# Minibinder design against ribosomal protein L7Ae

Target, L7Ae from Bacillota: MQDRILALLGIAARAGKIVSGGFSAEEAVRSRKARLVIIAKDAKNNTIKKFTDKCSFYKIPVCFYGSKDTLGHAVGREDRACVAVTDRGLAESIERLFEDLGKGGCDGNENQ

Starting binder, 92 residues: MSIEELAEEVFEELKDEMFDRLEKAFDKYQERGFDIEDFEEDIMEEMGDEVSKKIKRRGRSSREDRRIWRRKFRKLFKKSFKKFIKKRERRQ

In silico complex, binder last:
Amino acid sequence: MQDRILALLGIAARAGKIVSGGFSAEEAVRSRKARLVIIAKDAKNNTIKKFTDKCSFYKIPVCFYGSKDTLGHAVGREDRACVAVTDRGLAESIERLFEDLGKGGCDGNENQ
Amino acid sequence: MSIEELAEEVFEELKDEMFDRLEKAFDKYQERGFDIEDFEEDIMEEMGDEVSKKIKRRGRSSREDRRIWRRKFRKLFKKSFKKFIKKRERRQ
Repeated sequence: MQDRILALLGIAARAGKIVSGGFSAEEAVRSRKARLVIIAKDAKNNTIKKFTDKCSFYKIPVCFYGSKDTLGHAVGREDRACVAVTDRGLAESIERLFEDLGKGGCDGNENQ
Repeated sequence: MSIEELAEEVFEELKDEMFDRLEKAFDKYQERGFDIEDFEEDIMEEMGDEVSKKIKRRGRSSREDRRIWRRKFRKLFKKSFKKFIKKRERRQ
């Protein structure tokens, strides 16, 4: 497995800790069940703006990674512009991988 | 049967379900002040999963098959979505 972020997303999906789809992920953010949101780099601008704004409001980290194709595949679906991780431990592990990768893949996390 | 023809056949099999999903979801999205492109993307993602399942049941799961049916499905879906939106706009 060469991509550790996608691998952890797959683990989260198999554990029932992924919510995907714009409407469902937005509900997870609003209810604070979402611990981390990942947006595909080829998502449409309005999707990016919506989740960036909502995650900032609810203090949930948002990261940009992969493509709709690779995010979808990682979570056992076809295409997915957006996925939300609902498990705190898995979200923290994925965030650490983003930090290792290049510092700045994730936004919206205030006060650490 | 070509993968393009299979994709068309599967899309036609799912068309009623697609429109039912569009109808059920539209009012919820509209109440929330949705962006039309977000609505389109969400339903396309859901229906893409359903198309994939049916194509895989037909034994067509190669990477090349997937590339082709995904492209065909997107074209068909966008056409149907545009028709759905025009129909909803006339109701208002």

The site includes the target's helical residues G22, F23, E26, R30, N46, T47, K50, K68 and D69, and its loop residues G21, K44 and R77 to A81. The binder's second helix runs along it, with the first helix against target F23 and the third beside target E78 and D79.

All structures and binding outcomes here are computed, and none has been tested experimentally. Each variant is built on and compared with the incumbent, the best design so far. Mutations are always in the binder.

## 1. R32→Q and E37→D

R32, in helix 1, rests on target F23 and pairs with E27, but lies near the like-charged R30. E37, in helix 2, grazes target K44 and N46. Per the model, binding moves neither up nor down, and the incumbent stays. Q32 keeps the F23 contact, and D37 brushes N46. Losing an attraction and a repulsion together may roughly cancel.

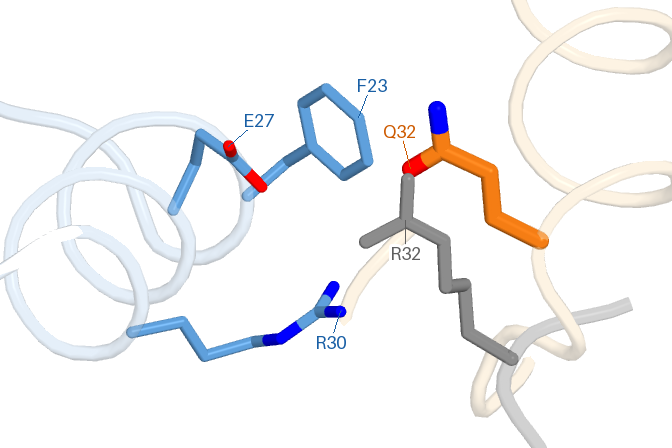
R32→Q beside target F23, E27 and R30, with the old side chain gray, the new one orange and target residues blue. These views use one predicted model apiece and draw its polar contacts as dashes; the text follows the consensus of the predictions, so the two can differ.

## 2. R32→Q and W69→Y

The same R32 mutation accompanies a change at W69, which leans from helix 3 onto target E78. Once both are in, predicted affinity is far lower, and the pair is dropped. Neither new residue holds a steady contact, and binder K28 and D42 lose contacts with target F23. Since Q32 is tolerated in variant 1, suspicion falls on Y69, whose smaller ring may cover E78 poorly.

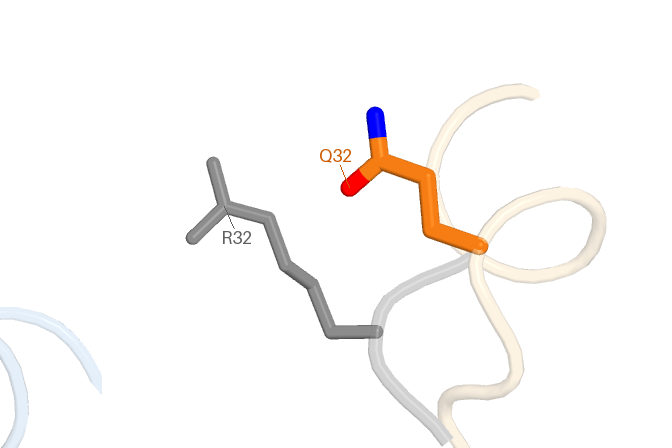
R32→Q, with the old binder laid onto the new pose and no target residue near enough to draw.

## 3. E37→D and R74→H

E37 skims target K44 and N46, while R74 in helix 3 forms a salt bridge with target D79. With these mutations, binding would probably be unaffected, so neither is kept. D37 hydrogen-bonds to N46, and H74 hardly reaches D79. Binder R66 picks up a bridge to D79, which may compensate.

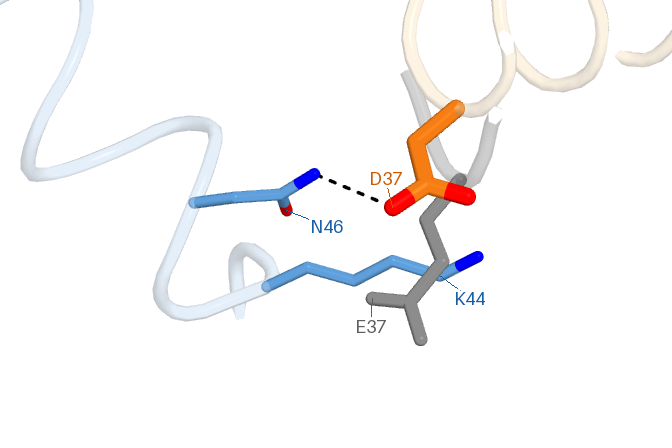
E37→D with target K44 and N46.

## 4. E41→Y and E45→F

Both sit in helix 2. E41 pairs with target K68, while E45 lies against D79 and R80 and hydrogen-bonds with R80 and the A81 backbone. Modelled binding moves sharply downward, and both are rejected. The pose shifts, leaving Y41 on target E78 and D79 and F45 without a stable partner. Aromatic rings seem poor substitutes for acids on this polar surface, though the blame cannot be divided.

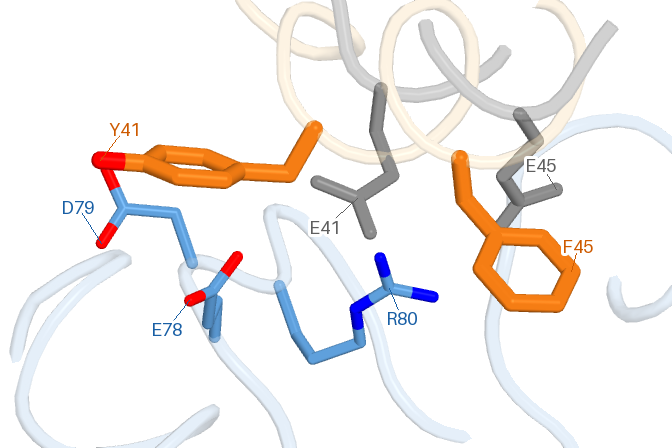
E45→F and E41→Y with target E78, D79 and R80, the old binder laid onto the new pose.

## 5. E45→W and R70→N

E45 holds the target's D79 to A81 stretch, and R70 in helix 3 bridges to D79. With both replaced, affinity is expected to be much lower, and the incumbent stands. The binder adopts a different pose in which neither new residue engages the target. A bulky ring at 45 again accompanies a large loss, but removing R70's charge could also contribute.

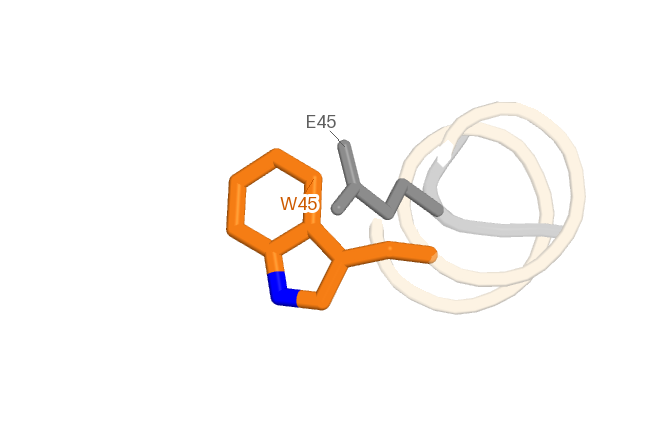
E45→W, with the old binder laid onto the new pose and no target residue within drawing range.

## 6. D35→T

D35, in the loop between helices 1 and 2, touches and hydrogen-bonds to target N46. If it becomes threonine, binding would probably improve, and this variant becomes the incumbent. T35 itself has no steady contact. Binder L22 and A25 now meet target F23, and R32 settles against R30, while K28 leaves F23 and both D42 and E45 lose a hydrogen bond. The benefit may be indirect, with the loop reseating helix 1.

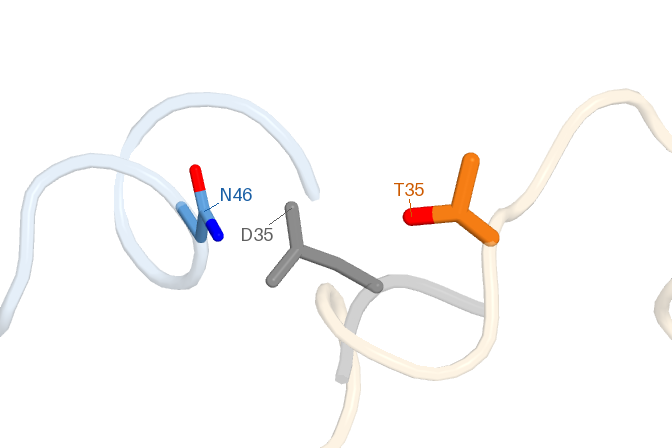
D35→T with target N46.

## 7. F26→Y and D38→E

F26 in helix 1 only brushes target F23. In the incumbent, D38 in helix 2 reaches target K50 through a backbone hydrogen bond. Per the model, binding moves upward, and both mutations join T35 in the new incumbent. E38 forms a salt bridge with K50, while Y26 has no lasting contact. Binder K28 and R32 take over from L22, A25 and F39 on target F23, and F34 meets G22. Glutamate's extra reach is a plausible cause, although Y26 may share the credit.

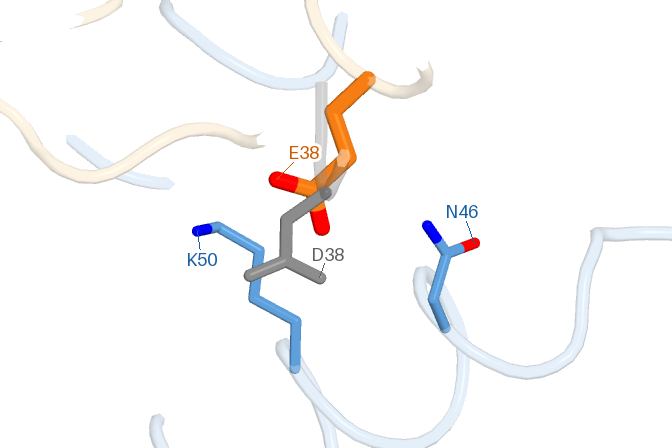
D38→E with target N46 and K50.

## 8. A25→L and E37→D

A25 in helix 1 has no steady contact, and E37 just reaches target N46. Once these are in, predicted affinity is essentially unchanged, and neither is retained. L25 stays clear of the target, while D37 and binder E41 lie against target K44. Binder G33 and T35 gain hydrogen bonds to target K50 and N46, respectively, without evident benefit.

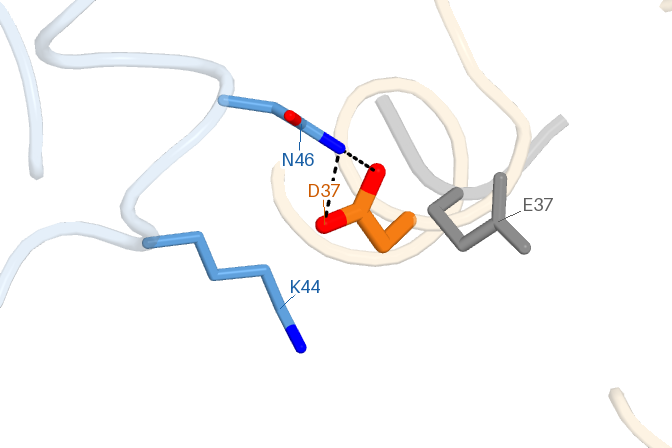
E37→D with target K44 and N46.

## 9. E37→D

Here E37, at the fringe of target N46, is shortened alone. Binding would probably be much the same, so the incumbent remains. The K44 contact and the G33 and T35 hydrogen bonds recur, suggesting that L25 adds little in variant 8 and that either acid suits position 37.

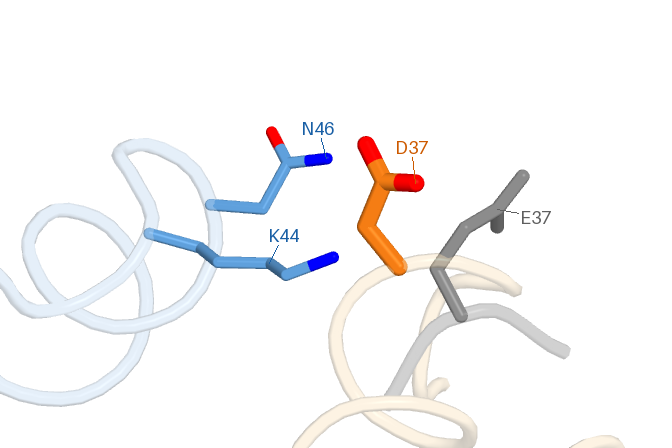
E37→D alone, beside target K44 and N46.

## 10. S80→E

S80 in helix 3 has no regular partner on the target. Computed binding moves neither way, and serine stays. E80 finds no partner either, so its charge is probably too remote to matter.

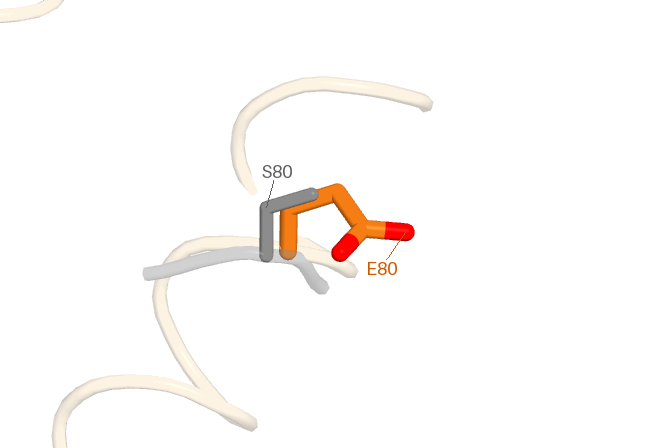
S80→E, with no target residue close enough to show.

## 11. I36→V

I36, early in helix 2, makes no steady target contact. With valine in place, expected affinity holds level, and the mutation is set aside. V36 also stays off the target, though binder T35 hydrogen-bonds to target N46. Losing a methyl group here appears harmless.

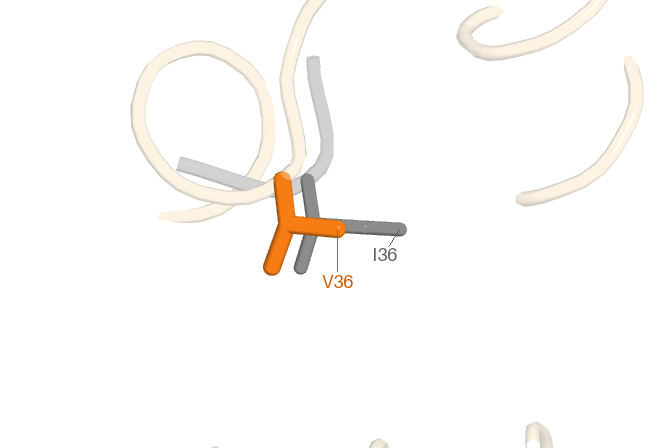
I36→V, with no target residue in range.

## 12. E50→L

Binder E50 lies in helix 2 without engaging the target. If it becomes leucine, binding would probably be unaffected, and the incumbent is kept. L50 also touches nothing consistently, so its hydrophobic surface likely has nothing on the target to bury against.

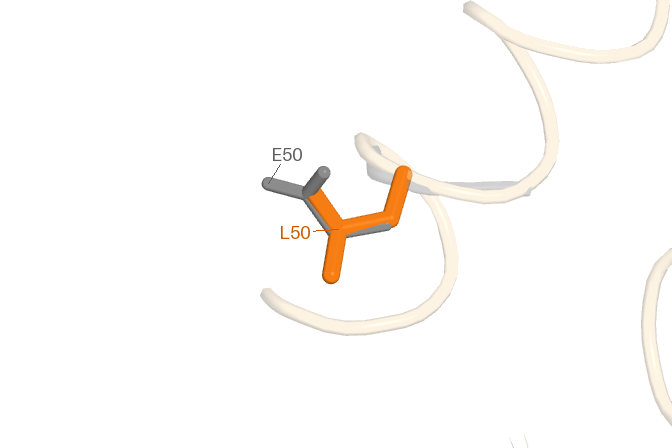
E50→L, with no target residue near enough to draw.

## 13. E37→Y

E37 makes only glancing contact with target N46. Per the model, binding with tyrosine here moves downward, and the mutation is discarded. Y37 likewise grazes N46, while binder E41 gains contacts with target K44 and T47. These contacts do not explain the loss. Since aspartate is tolerated, a negative charge near K44 may help, or the ring may be too bulky.

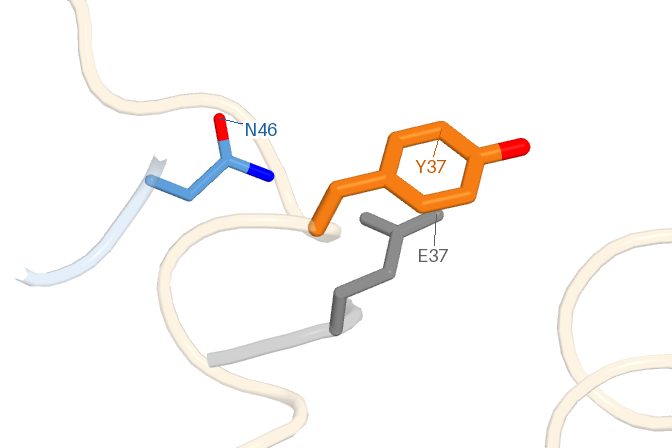
E37→Y with target N46.

## 14. D49→N and W69→N

D49 in helix 2 bridges target R77 and R80 and hydrogen-bonds to the E78 backbone, while W69 rests on E78. Once both are asparagine, predicted affinity is far lower, and neither is kept. N49 retains the hydrogen bond and touches E78 but, being neutral, forms no salt bridges. N69 loses contact, and binder E45 lets go of target D79 to A81. Either mutation could be loosening the hold on this loop.

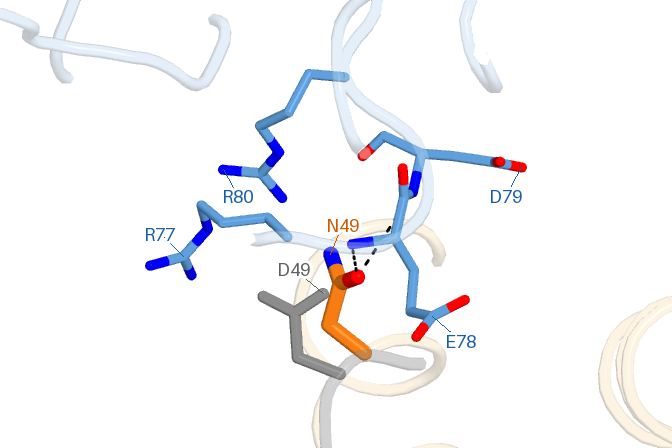
D49→N with target R77, E78, D79 and R80.

## 15. I36→V and R57→E

Neither helix 2 residue has a steady target contact. With both mutations, binding would probably stay about where it is, as does the incumbent. Both new side chains remain off the target, and binder E37 settles against target K44. Even a charge reversal seems tolerable at 57.

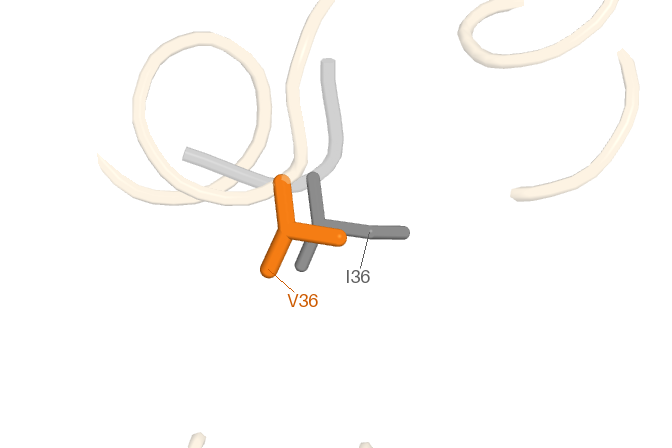
I36→V, with no target residue close enough to show.

## 16. G33→D and E37→N

G33 in the loop skims target K50, and E37 skims N46. Modelled binding moves steeply downward, and the pair is rejected. Neither replacement holds a contact, and the pose shifts. Binder K28, Y29 and R32 leave target F23, while A25 and F39 move onto it. The loop may need glycine's flexibility, although the lost charge at 37 could matter too.

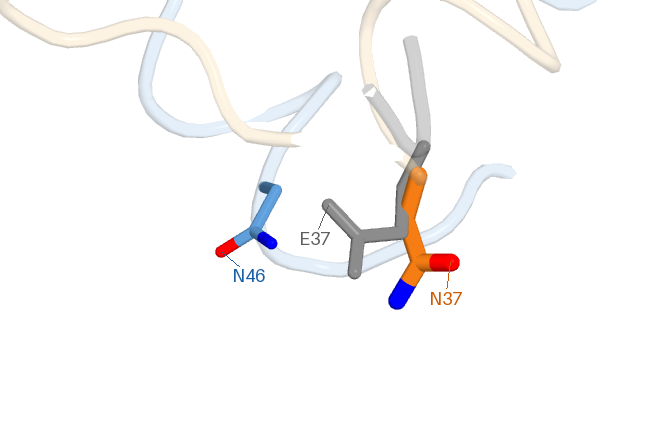
E37→N with target N46.

## 17. E38→S

E38 forms the salt bridge to target K50. Once serine is in, affinity is predicted to be much lower, so glutamate stays. S38 manages only a backbone hydrogen bond to K50. Binder K28 and R32 leave target F23, and F34 leaves G22, reversing the rearrangement in variant 7. This single mutation suggests that a long acid at 38 helps seat the neighbouring loop and helix 1.

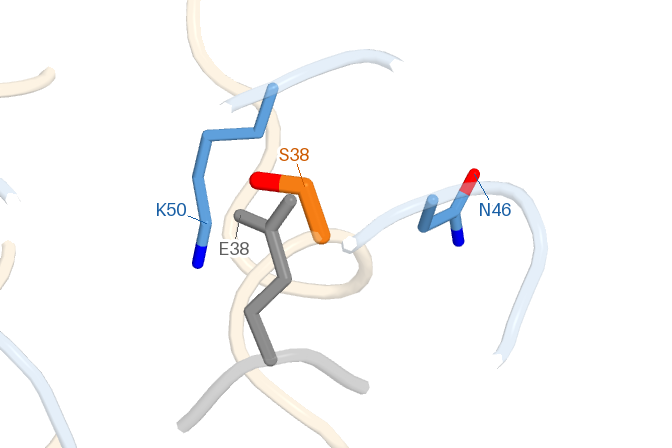
E38→S with target N46 and K50.

## 18. L14→I and R71→K

L14 in helix 1 and R71 in helix 3 have no stable contact with the target. If both are swapped, binding would probably be unchanged, and neither is adopted. The new residues also stay clear, while binder T35 hydrogen-bonds to target N46. Conservative changes away from the interface seem to matter little.

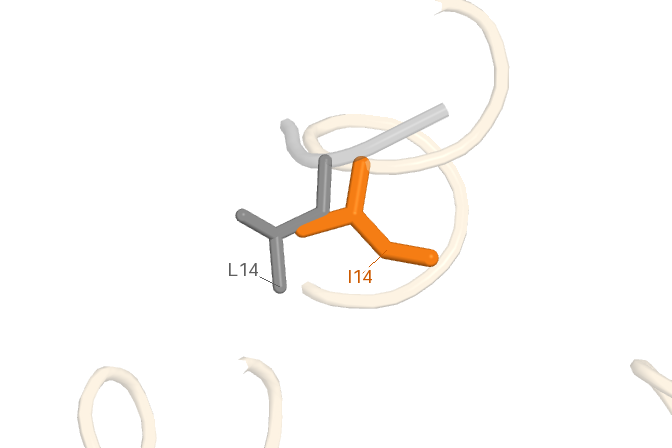
L14→I, with no target residue within drawing range.

## The resulting design

The best design is variant 7, carrying F26→Y, D35→T and D38→E: MSIEELAEEVFEELKDEMFDRLEKAYDKYQERGFTIEEFEEDIMEEMGDEVSKKIKRRGRSSREDRRIWRRKFRKLFKKSFKKFIKKRERRQ

It is predicted to bind far better than the start, and its interface is modelled with confidence.

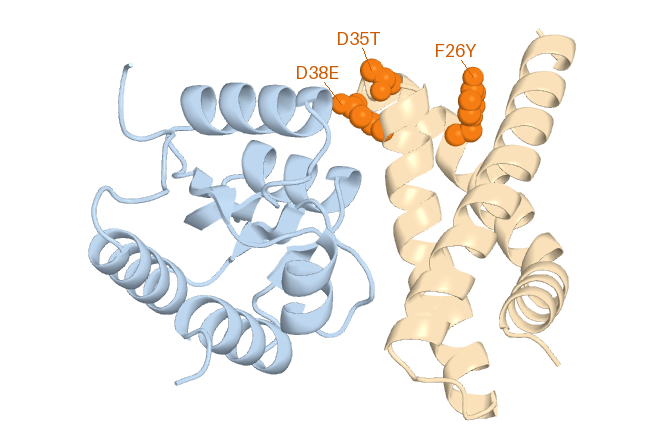
The whole final complex, with the target pale blue, the binder pale orange and side chains that differ from the start as orange spheres.

## What this target wants

The predictions favor acids along binder helix 2: E38 for target K50, E41 for K68, D42 for the G22 and F23 backbone, E45 for the D79 to A81 stretch, and D49 for R77 and R80. Of these, only position 38 is tested alone.

The target's acidic residues take complementary partners. Binder K56 and R66 pair with E78, R66 also with D69, and R70 with D79, while S52 hydrogen-bonds to E78 and the broad ring of W69 covers it. At the other end, binder K28, Y29, R32 and F34 enclose target F23. The predictions prefer threonine to aspartate at 35, and accept either acid at 37.

They disfavor serine at 38 and tyrosine at 37. On the weaker evidence of paired mutations, they also argue against aromatics at 41 and 45, a smaller residue at 69, neutralizing D49 or R70, and replacing G33. The changes tried at 14, 25, 36, 50, 57, 71 and 80, all without steady target contact, bring no predicted gain.